# A nanobody against a DprA winged helix domain

The target was a DprA winged helix domain-containing protein from Neorhizobium sp. S3-V5DH, with the sequence: MVWTMDRHEDTMTALVNLLRELGTETIDMFDIGVPLVDRGFTQNEIVDAIMMLEHRRFVELIPGNRLRVLKLL

The starting binder was a 123-residue nanobody (VHH): QVQLQESGGGLVQAGGSLRLSCTASGRTSSIYAVGWFRQAPGKEREFVATVSWITGGTDYADSVKGRFTISRDNAKNTVYLQMNSLKPEDTAVYYCAAERINLQKPGSDWDYWGQGTQVTVSS

Computed backbone of the complex, before any changes:
Amino acid sequence: MVWTMDRHEDTMTALVNLLRELGTETIDMFDIGVPLVDRGFTQNEIVDAIMMLEHRRFVELIPGNRLRVLKLL
Amino acid sequence: QVQLQESGGGLVQAGGSLRLSCTASGRTSSIYAVGWFRQAPGKEREFVATVSWITGGTDYADSVKGRFTISRDNAKNTVYLQMNSLKPEDTAVYYCAAERINLQKPGSDWDYWGQGTQVTVSS
Repeated sequence: MVWTMDRHEDTMTALVNLLRELGTETIDMFDIGVPLVDRGFTQNEIVDAIMMLEHRRFVELIPGNRLRVLKLL
Repeated sequence: QVQLQESGGGLVQAGGSLRLSCTASGRTSSIYAVGWFRQAPGKEREFVATVSWITGGTDYADSVKGRFTISRDNAKNTVYLQMNSLKPEDTAVYYCAAERINLQKPGSDWDYWGQGTQVTVSS
């Protein structure tokens, strides 16, 4: 059992691993959200992680509720 | 849950300039993109410009590149469309739209729309 005192790091790790597993250049954000919510991350935590990746230019959020991977994660 | 209010429309002569504003209010925390669309009488609504709420990155329809500039002021929850070198064919109702991150459903049309502001460019 792991204490989740740093929820942001745990969420980011889970998100990055999921993007690597999906492996496609363009991903619908529901394909990210559903699995991570099922694992107990909140929508706010996941949104914050996605926005951090875009801010750092690892991904680009594009119209249609989609995400494009820009850099190797 | 999000309200968008456009302003700045009006009548201008060809070659002139106008600046449109779009102010967002309500639950804006997951908004990631704001854009402008326009609809001329008898035509379908068409994309004009978009800006990332997060990075400030922009994209434009080919018909407005070099003439229009979209920008944001996140402190004011406001997006601007600076329209220069206006042409009669730019005459339309201009709509502001916003899109939020949706973790539970597939992608769709833009989520929130303003009521529109009329831009009329006389020859």

The site combined a largely hydrophobic helical face (target Met29, Phe30, Ile46, Val47, Ile50 and Met51) with an adjoining strand and loop running from Glu60 to Arg66. The nanobody met it with all three binding loops, CDR1, CDR2 and CDR3. Residues are numbered sequentially along each chain, without an antibody numbering scheme.

All structures and binding effects here were computed, not measured. Each step made substitutions in the best binder so far, called the parent, and was judged against it.

## The helical face and its rim

Step 1 combined I101Q and L103Y in CDR3, and the predicted verdict was greatly reduced binding. In the parent, Ile101 lay against target Met29, Val47, Ile50, Met51 and Leu61, while Leu103 covered Gly33, Gln43, Ile46 and Val47. The variant could not be placed reliably on the target. Burying a polar amide or a bulky phenol on this greasy surface was probably costly, though the pairing left the blame unassigned.

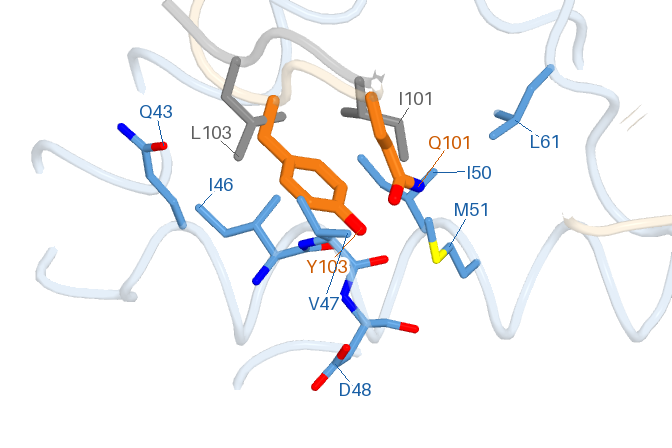
I101Q and L103Y laid onto the parent's pose near target Val47, Ile50 and Met51, with old side chains gray, new ones orange and target residues blue. Only one of the repeated predictions is pictured each time, with dashes for its possible hydrogen bonds; only those that persist from model to model count as bonds in the text.

For the S30F variant in step 2, predicted binding grew stronger. The binder's Ser30, in CDR1, had only grazed target Met51, whereas phenylalanine rested on Gln43, Asn44 and Val47. The ring probably helped by covering helix surface that serine was too short to reach. S30F was carried forward.

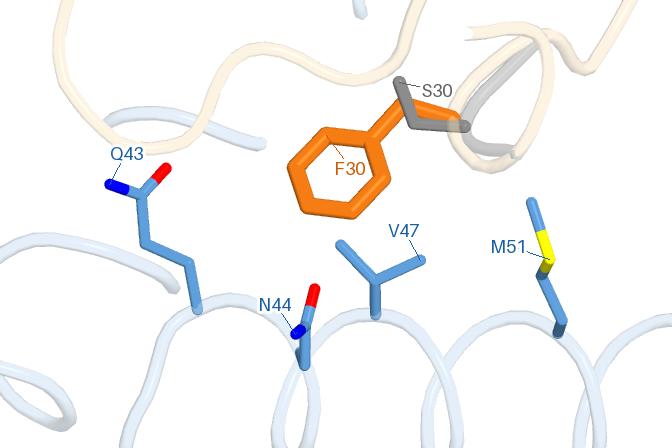
S30F beside target Gln43, Asn44, Val47 and Met51.

Step 3 introduced Q104W in CDR3, which was expected to lower affinity sharply. Gln104 had both leaned on target Gln43 and hydrogen bonded to it. With tryptophan there, no dependable arrangement of the complex emerged. A large, rigid indole may have been hard to accommodate where a slim, flexible amide had found a polar partner.

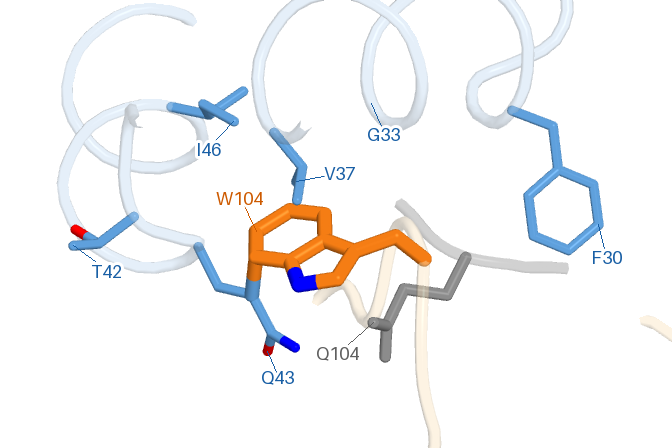
Q104W near target Phe30, Val37 and Gln43.

## The strand and its loop

In step 4, the computed effect of E99I on binding was negative. Glu99, in CDR3, had touched target Pro63 and hydrogen bonded to the backbone of Gly64 and Asn65. Isoleucine kept the proline contact but could form no side-chain hydrogen bonds. A new backbone bond between binder Lys105 and target Asn65 apparently did not compensate. Exposed backbone in a loop often needs a polar partner.

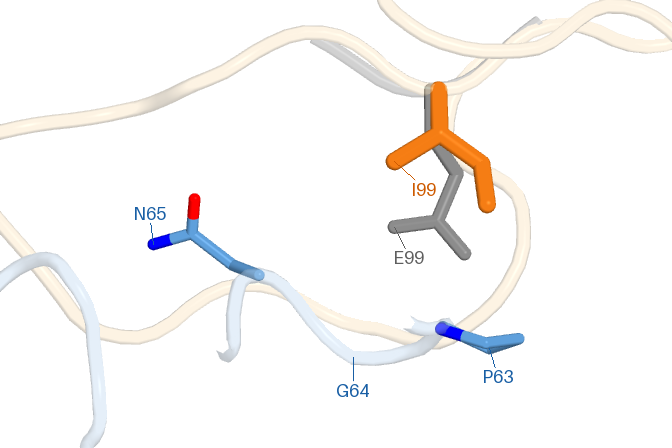
E99I beside target Pro63, Gly64 and Asn65.

Step 5 tried S52R in CDR2, and the variant's predicted affinity sank below the parent's. Ser52 had brushed target Glu54, and the arginine merely brushed Leu61. Binder Asp109 gained a hydrogen bond to the backbone of target Gly64, but binder Phe30 lost Asn44 and Ile54 lost Glu54. In this model, the new charge seemed to disturb existing contacts without finding a partner.

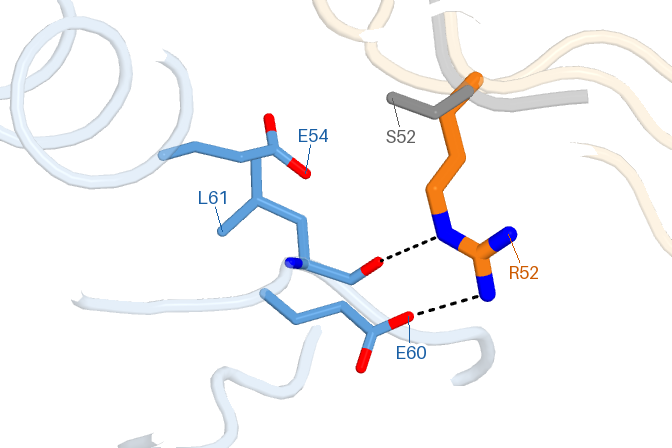
S52R near target Glu54, Glu60 and Leu61.

Once A33I and K105Q were introduced together in step 6, the modelled interaction strengthened. Ala33, in CDR1, had made no lasting contact, while isoleucine reached target Pro63. In CDR3, Lys105 had skimmed target Phe30 and Asn65, and glutamine skimmed these and Asp28. The added hydrophobic contact with the proline ring was a plausible explanation, but neither substitution was tested alone. Both joined S30F in the parent.

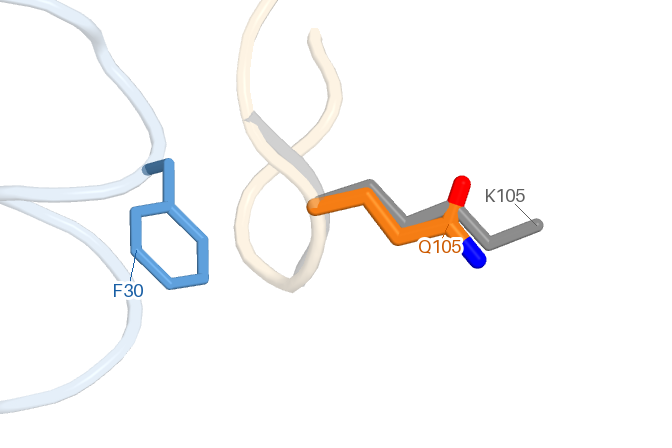
K105Q near target Phe30.

## Across the helices

Step 7 paired F30S with P106L, and the predicted verdict was essentially unchanged binding. Returning binder position 30 to serine gave up the ring's hold on target Gln43, Asn44 and Val47, leaving light touches on Val47 and Met51. In CDR3, leucine kept Pro106's contact with target Phe30 and added Asp28, while binder Ile101 picked up Ile50. Given step 2, a gain may have offset a loss, but this remained an inference. The parent was retained.

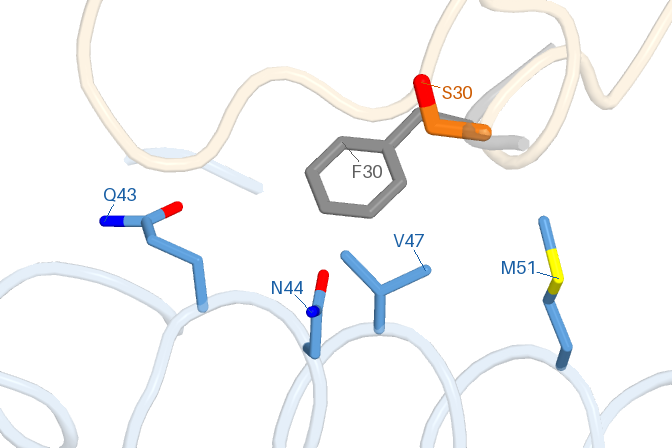
F30S beside target Gln43, Asn44, Val47 and Met51.

For the L103F variant in step 8, computed binding weakened. Phenylalanine kept all of leucine's partners (target Met29, Gly33, Gln43, Ile46 and Val47) and also reached Ile50, but neighbouring Gln104 no longer packed against target Gln43. A flat ring probably fitted less well than branched leucine, a reading consistent with the tyrosine variant in step 1. Touching more of the target did not guarantee a better design.

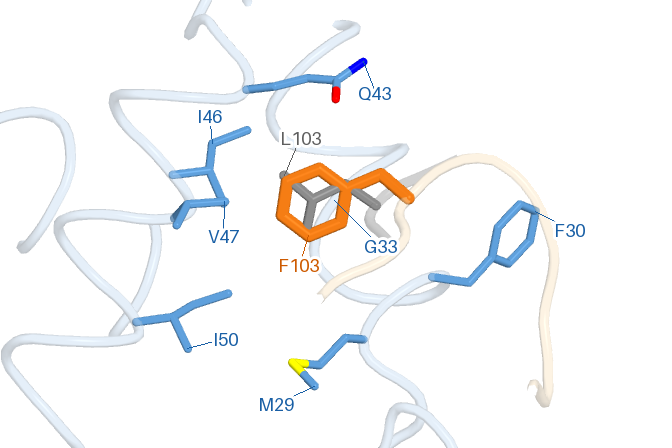
L103F among target Met29, Gly33, Gln43, Ile46, Val47 and Ile50.

## Where CDR1 and CDR3 met the target

Step 9 made Y32D in CDR1, which in silico lowered affinity drastically. Tyr32 had packed against target Met29, Leu61 and Ile62 while hydrogen bonding to the backbone of Ile62 and Asn65. The aspartate variant yielded no trustworthy complex. A short, charged side chain could presumably neither cover the hydrophobic surface nor reach the same backbone groups.

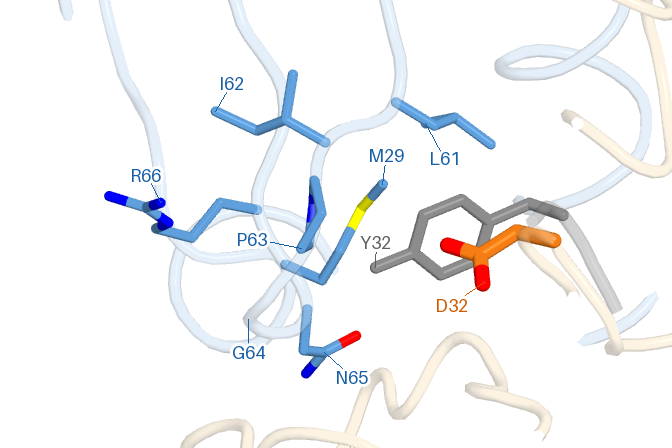
Y32D near target Met29, Leu61, Ile62 and Asn65.

In step 10, the predicted effect of Y32I was strongly negative. Isoleucine kept only target Leu61 and made none of tyrosine's hydrogen bonds. The surrounding interface shifted too: binder Ile33 gained Ile62 and Gln104 gained Val37, but binder Phe30 lost Gln43, Ile54 lost His55, and Thr55 stopped packing on Arg57. Together with step 9, this suggested that neither polarity nor hydrophobicity alone could replace a ring tipped with a hydroxyl.

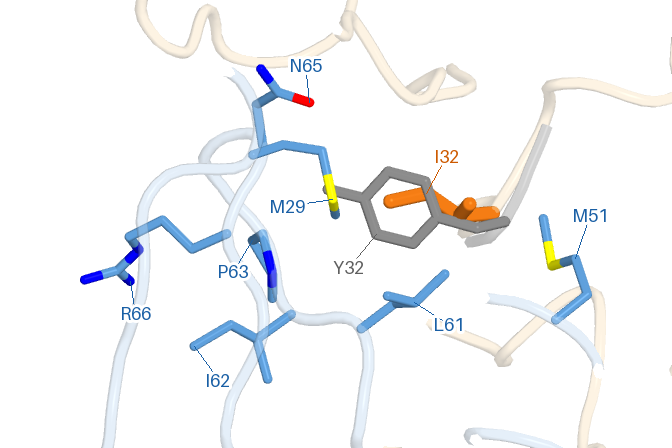
Y32I near target Met29, Leu61, Ile62 and Asn65.

Step 11 combined S29I in CDR1 with P106G in CDR3, and modelled affinity fell far below the parent's. Binder position 29 only grazed target Met51, before and after. Glycine reduced proline's packing on target Phe30 to a light touch there and at Asn65. Binder Phe30 also lost Gln43 and Asn44, and Gln104 traded its packing on Gln43 for Val37. Glycine may have loosened CDR3, or isoleucine may have displaced CDR1; the pair could not distinguish these explanations.

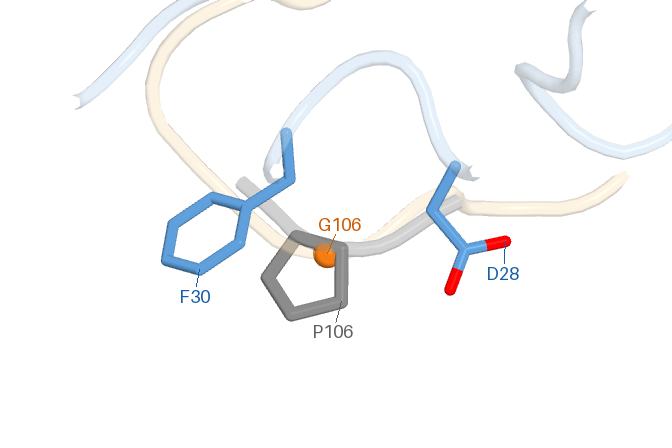
P106G near target Asp28 and Phe30.

## CDR2 and the margins of the site

Once T55S was introduced into CDR2 in step 12, the predicted interaction persisted about unaltered. Thr55 had packed against target Glu54 and Arg57 and hydrogen bonded to the latter. Serine still met Glu54, and its backbone hydrogen bonded to Arg57. Threonine's extra methyl group seemed to matter little at this polar edge, and the parent stayed as it was.

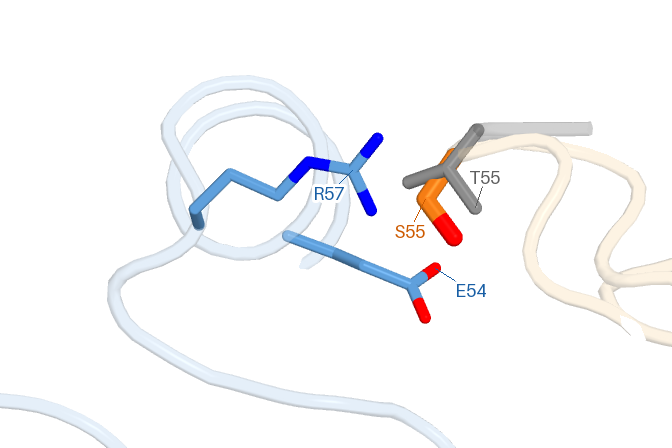
T55S beside target Glu54 and Arg57.

The computed verdict on S52V, in step 13, was reduced binding. Like serine, valine made only glancing contact with target Glu54. Binder Ile54 lost its packing on Glu54, Gln104 shifted its packing from target Gln43 to Val37, and Gly107 lost a backbone hydrogen bond to target Asp28. Valine offered nothing to the acidic surface nearby, though its own contacts did not explain the more distant changes.

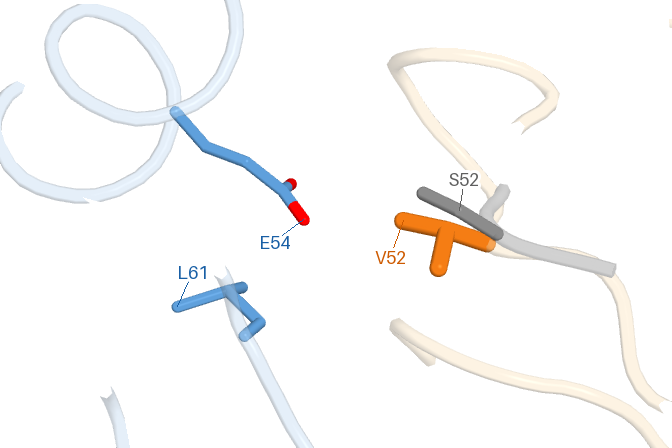
S52V near target Glu54 and Leu61.

For S52R, tried again in step 14, predicted binding grew stronger. Where serine had hardly reached target Glu54, arginine now lay against Glu60, formed a salt bridge with it and hydrogen bonded to the backbone of Leu61. These gains apparently outweighed binder Ile54 again losing Glu54. This parent differed from that of step 5 by A33I and K105Q, which may have helped position the arginine, although the contacts did not show how. S52R was carried forward.

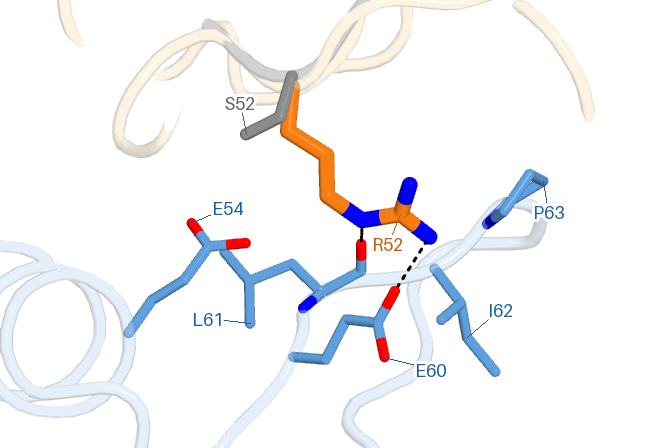
S52R beside target Glu54, Glu60 and Leu61.

Step 15 introduced S108G in CDR3, which was not expected to alter affinity appreciably. Ser108 had skimmed target Gly64 and Asn65, and glycine skimmed only Gly64, while binder Gln104 gained contact with Val37. So peripheral a side chain probably had little to lose. The substitution was not kept.

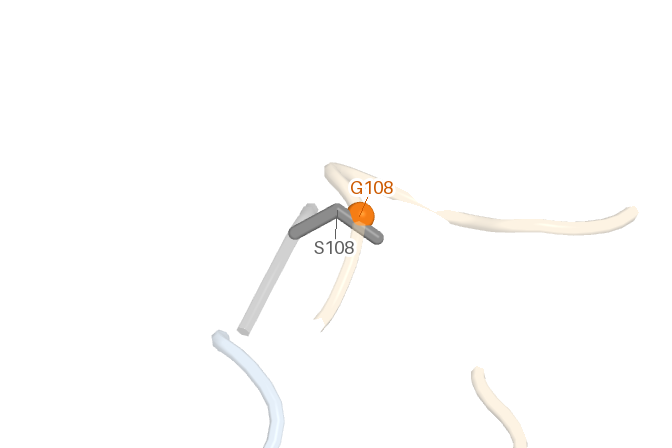
S108G, with no target residue close enough to be drawn.

In step 16, the modelled effect of F30Y was about neutral. Binder Phe30 had rested on target Gln43, Asn44 and Val47. Tyrosine kept Val47 and exchanged the other packing for hydrogen bonds to Asn44, including its backbone. The trade looked even, perhaps because a hydroxyl must give up bonds to water to make new ones. Phenylalanine was retained.

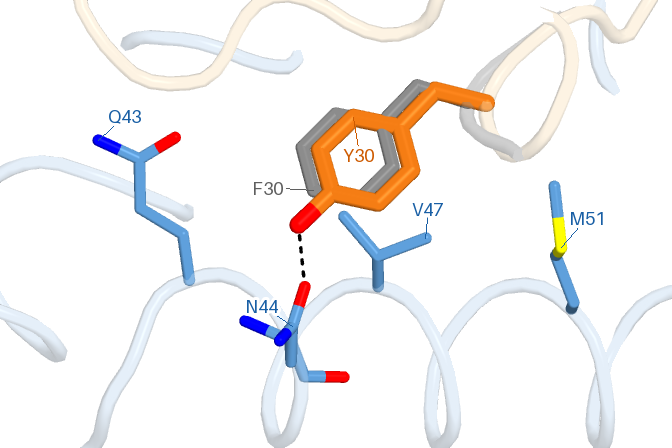
F30Y beside target Gln43, Asn44 and Val47.

## The interface as a whole

The best design came from step 14 and carried S30F, A33I, S52R and K105Q. It was predicted to bind far better than the starting nanobody, with a confidently modelled interface.

Its sequence was: QVQLQESGGGLVQAGGSLRLSCTASGRTSFIYIVGWFRQAPGKEREFVATVRWITGGTDYADSVKGRFTISRDNAKNTVYLQMNSLKPEDTAVYYCAAERINLQQPGSDWDYWGQGTQVTVSS

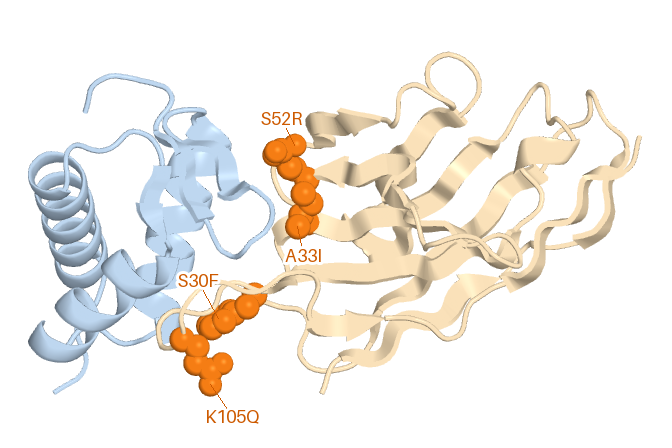
The final complex, with the target pale blue, the binder pale orange and the side chains that differ from the start shown as orange spheres.

On the target's helical face, the predictions favored branched hydrophobic side chains at binder positions 101 and 103, an aromatic ring at 30 and glutamine at 104. Along the strand and loop, they favored Tyr32 for both packing and backbone hydrogen bonds, and Glu99 to engage the backbone of target Gly64 and Asn65. Ile33, against target Pro63, was favored jointly with Gln105. In that background, so was Arg52, which could reach target Glu60. Binder positions 55 and 108 tolerated the smaller residues tried.

The predictions argued against replacing binder Tyr32, removing the polar group at 99, putting bulky rings at 103 or 104, and placing valine or an unpartnered arginine at 52. They also disfavored the pairs I101Q with L103Y and S29I with P106G. Overall, they favored well-fitted hydrophobic cover on the helices, and polar groups that could reach a specific partner along the strand and loop.